Recognizing a strand of a universal stress protein with a minibinder

An accessible β strand poses a particular chemical problem. Its backbone offers hydrogen bonds to a partner strand, but water can satisfy the same groups, so a binder must also fit the surrounding side chains. The target here is a universal stress protein from Desulfobacterales, and the site is a largely nonpolar strand bordered by helices and by loops carrying charged residues. All structures and binding outcomes are computed estimates of the interface, untested by experiment.

Target sequence: MYKNILVPLDGSKRAESILPHVETLARSFKGKVIFFVAIEPVLMLEYNEIIGMSEFMEKNDYLKEKTAAYLDSLEKKFSQKGIEVRTLISHGSAVKAIVDAAERENADLVAMASHGRTGLSRTFYGSIAAGVLQRIDRPLLLIRSRGDE

Starting minibinder, 78 residues: DETTFVYPVGDDRILVIIEGGRVEAYVSERGQERLGLTDADIEEIAEATRALLRRLPVAESAERIARAVRRVLRRANR

Co-folded model of the target and the binder:
């Protein structure tokens, strides 16, 4: 019963295409929504040997602040519609962070948009969505929007 | 839009793929064998989904689609 819905986002309009579906789900099942962003650390060891520790920490602090502001805006919008909302930020690779967050938060549904490229079949998903699909242990809803609108 | 519901069962995945009123249910050949699902079982999931979508939007159908998947799995494991 979809009472805890994890909604991974990355700030892009493509990822946000899931939001109308999440609104419908939350209202239909009186569910809680958890908006989740994974912040991937920048690894510079292969390209450029070293980024300074203080510069690395400053960049991560900036990303955290920007992400929190983004999530606060979404939380306010959904709360104004009477939907129970939480926000969550984790650090790490997106696929692992999403799967771990779903377990930690006891999500009974993960709902996310997928990057879709027209290819050989309609089952082609972006790397994050494909990774989540292969690793998730609970129901997953994937939405793929057409790119020519 | 294309909507895909994914139902994990151990290492296997049952997919229900919905686009423009068309519905397909998919399980890999090995998953079908491991789960004991016939082609008719897989089509039953798709047909149940089509019936639901005649009455309800996709998002509102989500729990009932999950019920159809569980019903087929329960029958296969008897």
């Amino acid at each position: 019963m979809y009472k805890n819905i994890l909604v991974p986002l990355d700030g892009s309009k493509r990822a946000e295409s899931i939001l109308p579906h999440v609104e419908t789900l939350a209202r239909s099942f009186k569910g809680k929504v958890i908006f989740f962003v994974a912040i991937e650390p920048v690894l510079m060891l292969e390209y450029n040997e070293i980024i300074g520790m203080s510069e690395f920490m400053e960049k991560n602090d900036y990303l955290k602040e920007k992400t929190a502001a983004y999530l606060d805006s979404l939380e306010k919008k959904f709360s104004q519609k009477g939907i129970e909302v939480r926000t969550l930020i984790s650090h790490g690779s997106a696929v692992k962070a999403i799967v771990d967050a779903a377990e930690r938060e006891n999500a009974d549904l993960v709902a996310m948009a997928s990057h879709g490229r027209t290819g050989l079949s309609r089952t082609f998903y972006g790397s994050i969505a494909a990774g989540v699909l292969q690793r998730i242990d609970r129901p997953l809803l994937l939405i793929r929007s057409r790119g020519d609108e | 839009d294309e909507t895909t519901f994914v139902y994990p069962v151990g290492d296997d995945r049952i997919l229900v793929i919905i686009e423009g009123g068309r519905v397909e249910a998919y399980v890999s050949e090995r998953g079908q064998e491991r789960l004991g699902l016939t082609d008719a079982d897989i089509e039953e999931i798709a047909e149940a989904t089509r019936a639901l979508l005649r009455r309800l939007p996709v998002a509102e159908s989500a729990e009932r689609i999950a019920r159809a998947v569980r019903r087929v799995l329960r029958r296969a494991n008897r």

In the starting model, the binder's first strand pairs with the target's strand, with binder E2, T4 and V6 making backbone hydrogen bonds to target R144, L142 and L140, respectively. Between them, binder T3 and F5 rest on target I143 and L141. The binder's third helix leans against target M1, Y2, T24, L25 and F29. Each mutant is made from the running best, initially this design, and compared with it. All edits are to the binder.

The first mutant combines E to W at position 2, F to V at position 5 and V to M at position 6, and is predicted to bind far more weakly. Before the edits, E2 forms a salt bridge with target R144, F5 covers target L141, and V6 sits against target L133 and L140. The mutant cannot be placed reliably on the target. Lost charge pairing and altered packing are both plausible causes, but their shares cannot be separated.

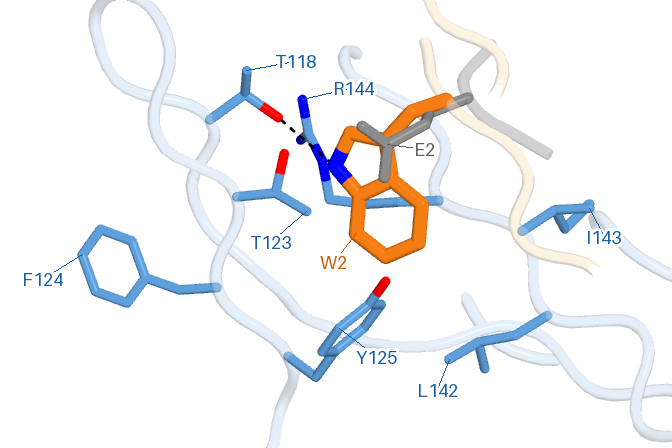
E to W at position 2, with the old side chain in gray, the new one in orange and target residues, including Y125, L142 and R144, in blue. Here and below, any dashes link polar atoms that lie close in one sampled model; the text follows the consensus of the predictions, so the two can differ.

With E to A at position 2 and A to T at position 66, the design is predicted to bind more weakly. Alanine keeps the backbone hydrogen bond to target R144 but gives up the salt bridge and side-chain packing, and binder D1 leaves target I143. In the third helix, where A66 only grazes target Y2, threonine hydrogen bonds to it and touches target M1. Binder E19 and E24 also reach target R144 and L120, respectively, yet these gains apparently fail to compensate.

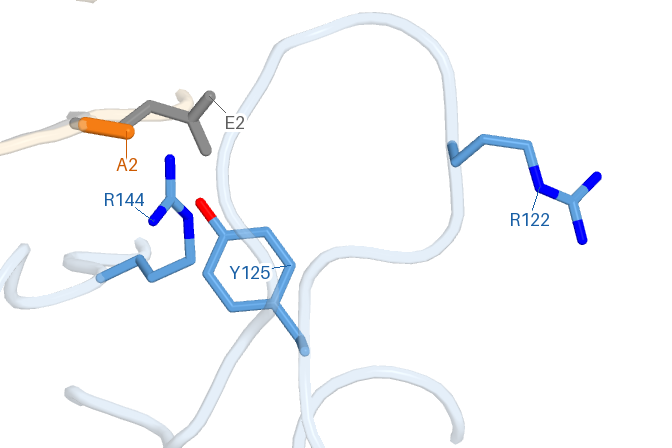
E to A at position 2, beside target R122, Y125 and R144.

Changing T to L at position 4 gives a mutant predicted to bind much more weakly. Threonine pairs with the backbone of target L142 and also hydrogen bonds to target Y125. Leucine has neither its hydroxyl nor the β branching that favors an extended strand. Either loss could matter, and there is no dependable model of the new complex to distinguish them.

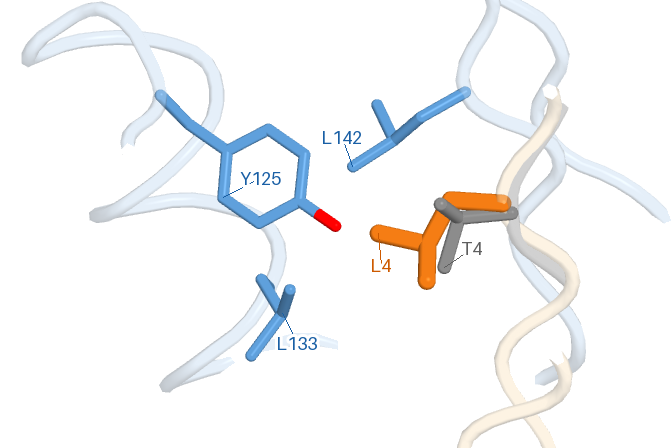
T to L at position 4, overlaid on the earlier pose with target Y125, L133 and L142.

A mutant with P to V at position 8 is predicted to bind far more weakly. Proline sits near the end of the first strand, against the target loop of I136, D137 and R138. Its compact ring restrains the backbone and may fit this loop in a way valine cannot, though the mutant's own contacts are uncertain.

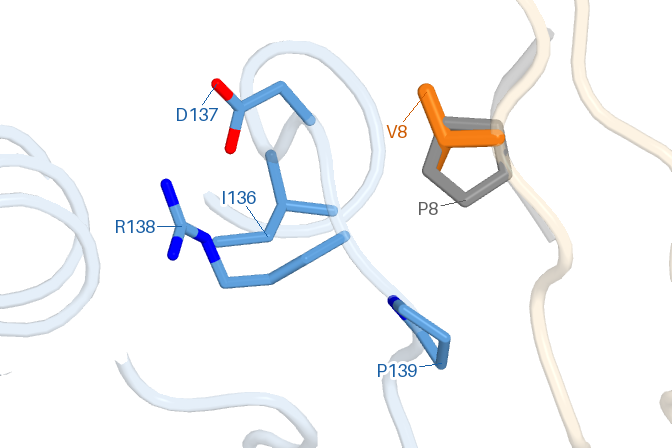
P to V at position 8, overlaid on the earlier pose with target I136, D137, R138 and P139.

After E to S at position 2, the binder is predicted to bind more weakly. Serine retains the backbone pairing and adds a hydrogen bond to target R144, but it is short and uncharged. As in the alanine mutant, binder E19 takes up a salt bridge with that arginine and binder D1 loses target I143. Together, these results suggest that the acid serves best at position 2 itself.

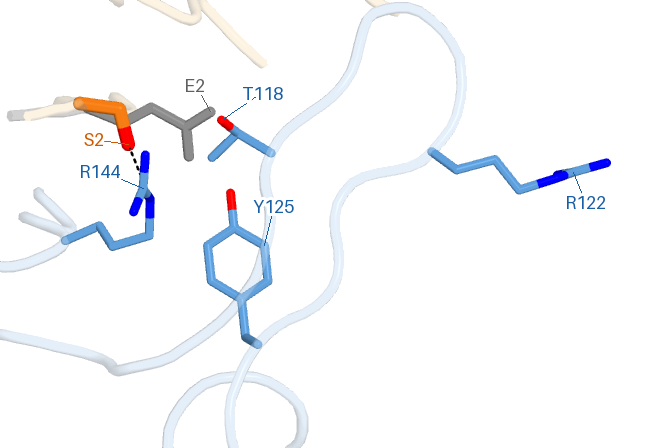
E to S at position 2, with target T118, R122, Y125 and R144.

Pairing D to V at position 1 with P to Y at position 8 yields a design predicted to bind much more weakly. D1 touches target I143 and lies near the like charge of target E149, so removing its acid could relieve repulsion. Tyrosine, however, brings a large ring to where proline meets the target loop. No convincing complex emerges. Loss of proline would fit the earlier valine result, although either edit may contribute.

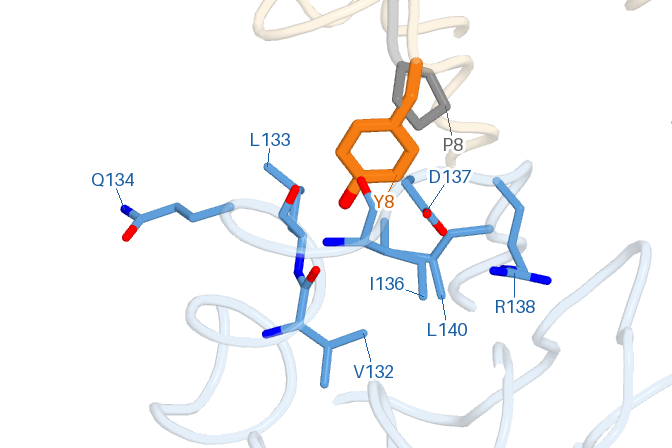
P to Y at position 8, overlaid on the earlier pose near target L133, I136, D137 and R138.

The mutant carrying E to R at position 19 is predicted to bind more tightly and becomes the running best. This second-strand glutamate forms a salt bridge with target R122, whereas arginine finds no lasting partner. Meanwhile, binder D1 trades its packing against target I143 for a hydrogen bond to the backbone of target R146. The binder's terminus may settle more favorably, but the contacts do not clearly explain the gain.

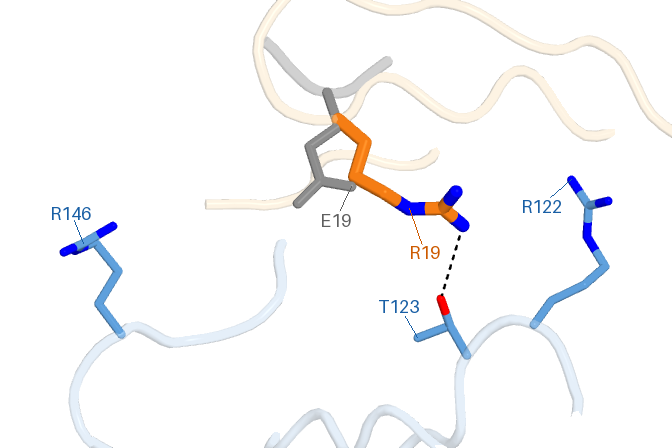
E to R at position 19, near target R122, T123 and R146.

With V to D at position 6, the design is predicted to bind far more weakly. Valine lies against target L133 and L140 while its backbone pairs with the latter. Aspartate would have to shed water to occupy this greasy spot, where the leucines offer its charge no partner. That cost probably explains why the mutant has no well-defined placement.

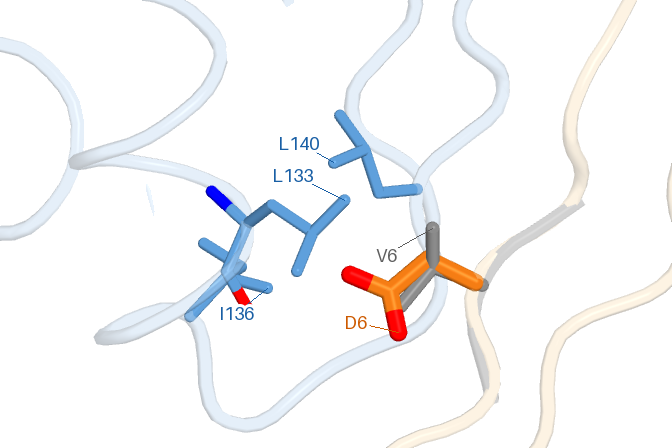
V to D at position 6, overlaid on the earlier pose with target L133, I136 and L140.

An edit in the third helix, A to L at position 76, leaves the design predicted to bind more weakly. Neither residue makes sustained contact with the target, but binder Y7 loses its packing against target P139. The larger side chain may act indirectly, through the binder's own fold.

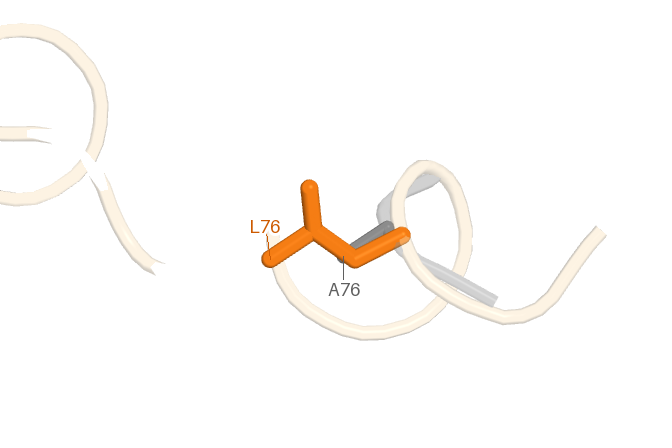
A to L at position 76, with no target residue close enough to draw.

Changing D to M at position 1 produces a mutant predicted to bind more weakly. Methionine rests on target I143, but the hydrogen bond to the backbone of target R146 disappears. At this end of the chain, a flexible nonpolar contact seems a poor exchange for the polar one.

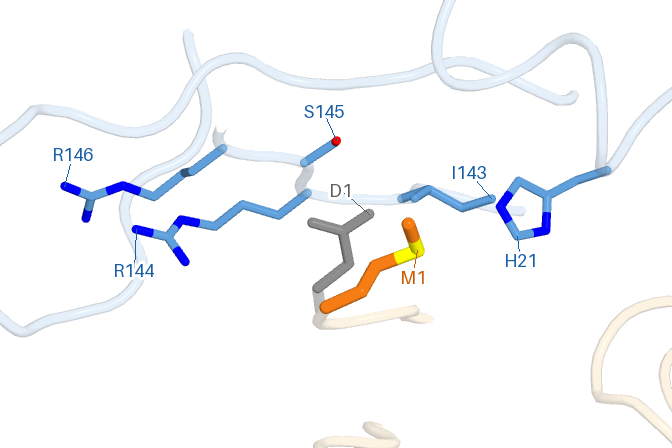
D to M at position 1, near target H21, I143, S145 and R146.

Together, T to L at position 3 and R to V at position 55 give a design predicted to bind more tightly, and both edits pass into the running best. T3 by now touches target L141 and I143, and leucine keeps these contacts while reaching target H21. Binder D1 regains target I143, and binder Y7 loses target P139. Position 55, in the second helix, has no steady target partner before or after. Fuller nonpolar packing by leucine is the likelier explanation, although the edits are not tested separately.

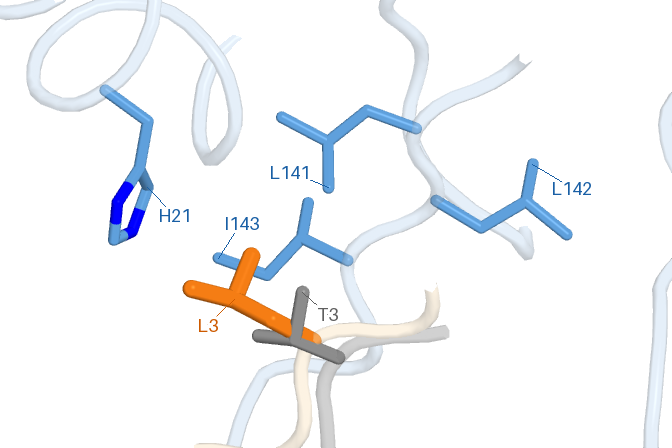
T to L at position 3, with target H21, L141, L142 and I143.

A mutant combining L to Y at position 3, F to N at position 5 and V to F at position 6 is predicted to bind much more weakly. The outgoing side chains cover target H21, L133, L140, L141 and I143. Larger rings at positions 3 and 6 may crowd the paired strands, while asparagine offers target L141 a polar amide in place of a nonpolar ring. Without a trustworthy new pose, these remain possibilities.

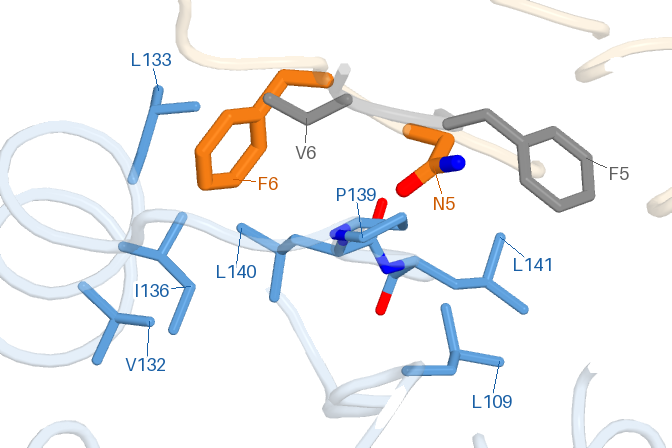
V to F at position 6 and F to N at position 5, overlaid on the earlier pose near target L133, L140 and L141.

With L to I at position 52, L to F at position 56 and V to P at position 58, the design is predicted to bind more tightly and takes over as the running best. These positions span the second helix, a loop and the start of the third helix, and none engages the target steadily in either form. Elsewhere, binder R13 gains packing against target L133, and binder A62 against target F29. The edits may adjust how the fold presents its binding face, but none can be credited alone.

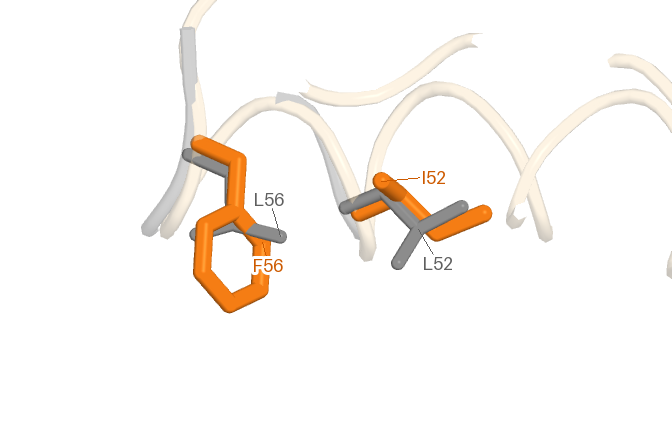
L to I at position 52 and L to F at position 56, with no target residue near enough to show.

The single edit L to Q at position 3 gives a mutant predicted to bind far more weakly. Leucine fits among target H21, L141 and I143, whereas the glutamine mutant finds no reliable placement. Glutamine has comparable reach but ends in a polar amide, which suggests that this patch needs nonpolar surface as well as length.

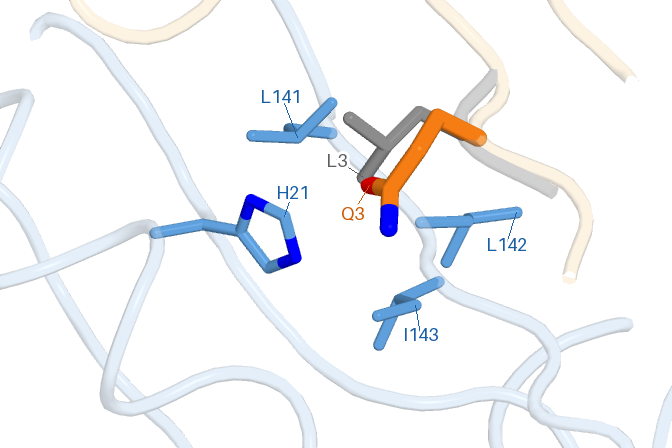
L to Q at position 3, overlaid on the earlier pose near target H21, L141 and I143.

When L to V at position 3 accompanies A to E at position 62, the design is predicted to bind much more weakly. Valine may be too short to reach target H21 as leucine does. A62 nestles against target Y2 and F29, with a backbone hydrogen bond to the tyrosine, and glutamate would bring bulk and charge to this close aromatic contact. The new arrangement is unresolved, so either edit could be responsible.

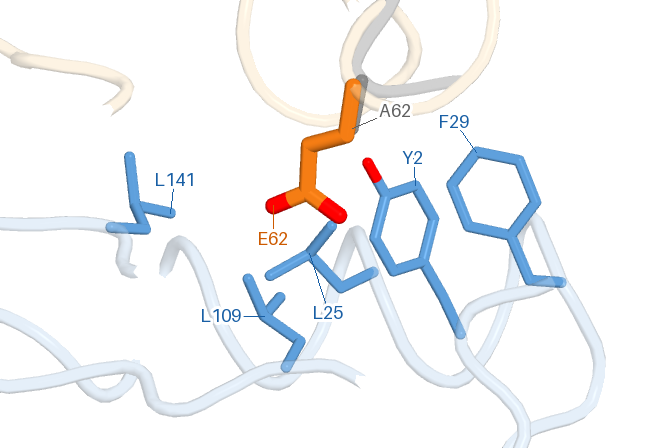
A to E at position 62, overlaid on the earlier pose near target Y2, L25 and F29.

The combination of L to T at position 3 and T to V at position 4 is predicted to bind far more weakly. It removes the leucine that reaches target H21 and swaps a hydroxyl for a methyl at position 4, leaving no credible pose. Earlier designs tolerate T3, which casts suspicion on valine. Yet T4 in the running best shows only its backbone bond to target L142, so the contacts do not fully explain the size of the loss.

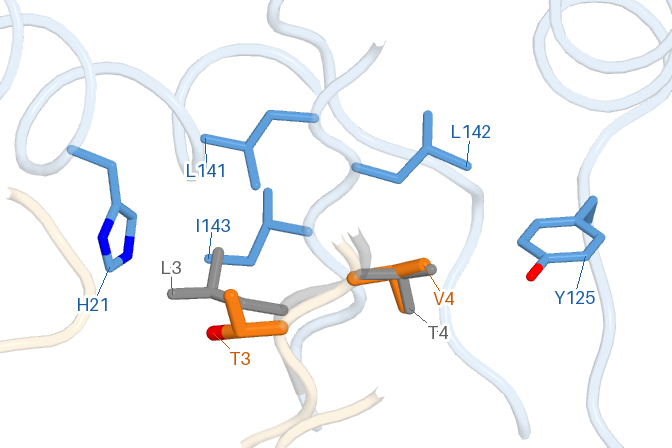
L to T at position 3 and T to V at position 4, overlaid on the earlier pose near target H21, Y125 and L142.

The best design overall carries L3, R19, I52, V55, F56 and P58, and is predicted to bind far more tightly than the start, with a confidently modelled interface.

Its sequence: DELTFVYPVGDDRILVIIRGGRVEAYVSERGQERLGLTDADIEEIAEATRAILRVFPPAESAERIARAVRRVLRRANR

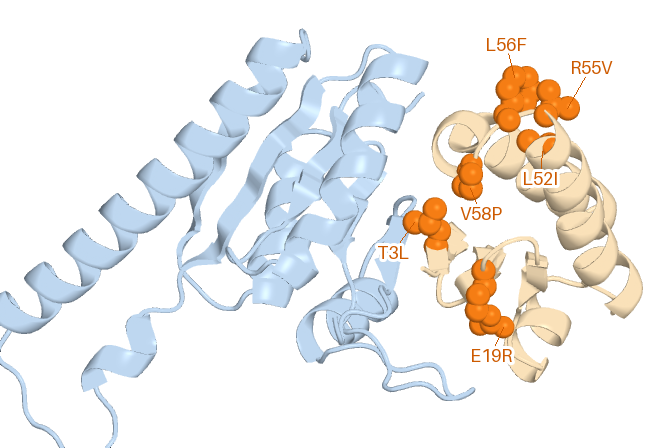
The whole final complex, with the target in pale blue, the binder in pale orange and side chains that differ from the start as orange spheres.

For this target, the predictions favor a binder strand whose positions 2, 4 and 6 pair with the backbone of target R144, L142 and L140. Along that strand they prefer glutamate at 2 for the salt bridge, leucine at 3 for the patch of target H21, L141 and I143, threonine at 4, and proline at 8 against the target loop. Binder F5 and V6 supply nonpolar cover for the target's leucines, although F5 is never changed alone, and aspartate fares better than methionine at position 1. Binder R13 hydrogen bonds to the target backbone around L133, while binder A59, A62 and E63 seat the third helix against the target's helix and N terminus.

Away from these anchors, the predictions favor arginine over glutamate at binder position 19, even though it ends up near the like charge of target R144, and they suggest that edits around the loop before the third helix can help indirectly. They argue against polar or charged replacements for L3 and V6, and against removing the acid at 2, the threonine at 4 or the proline at 8. Extra bulk is disfavored at 76 and, more tentatively, at 6 and 62.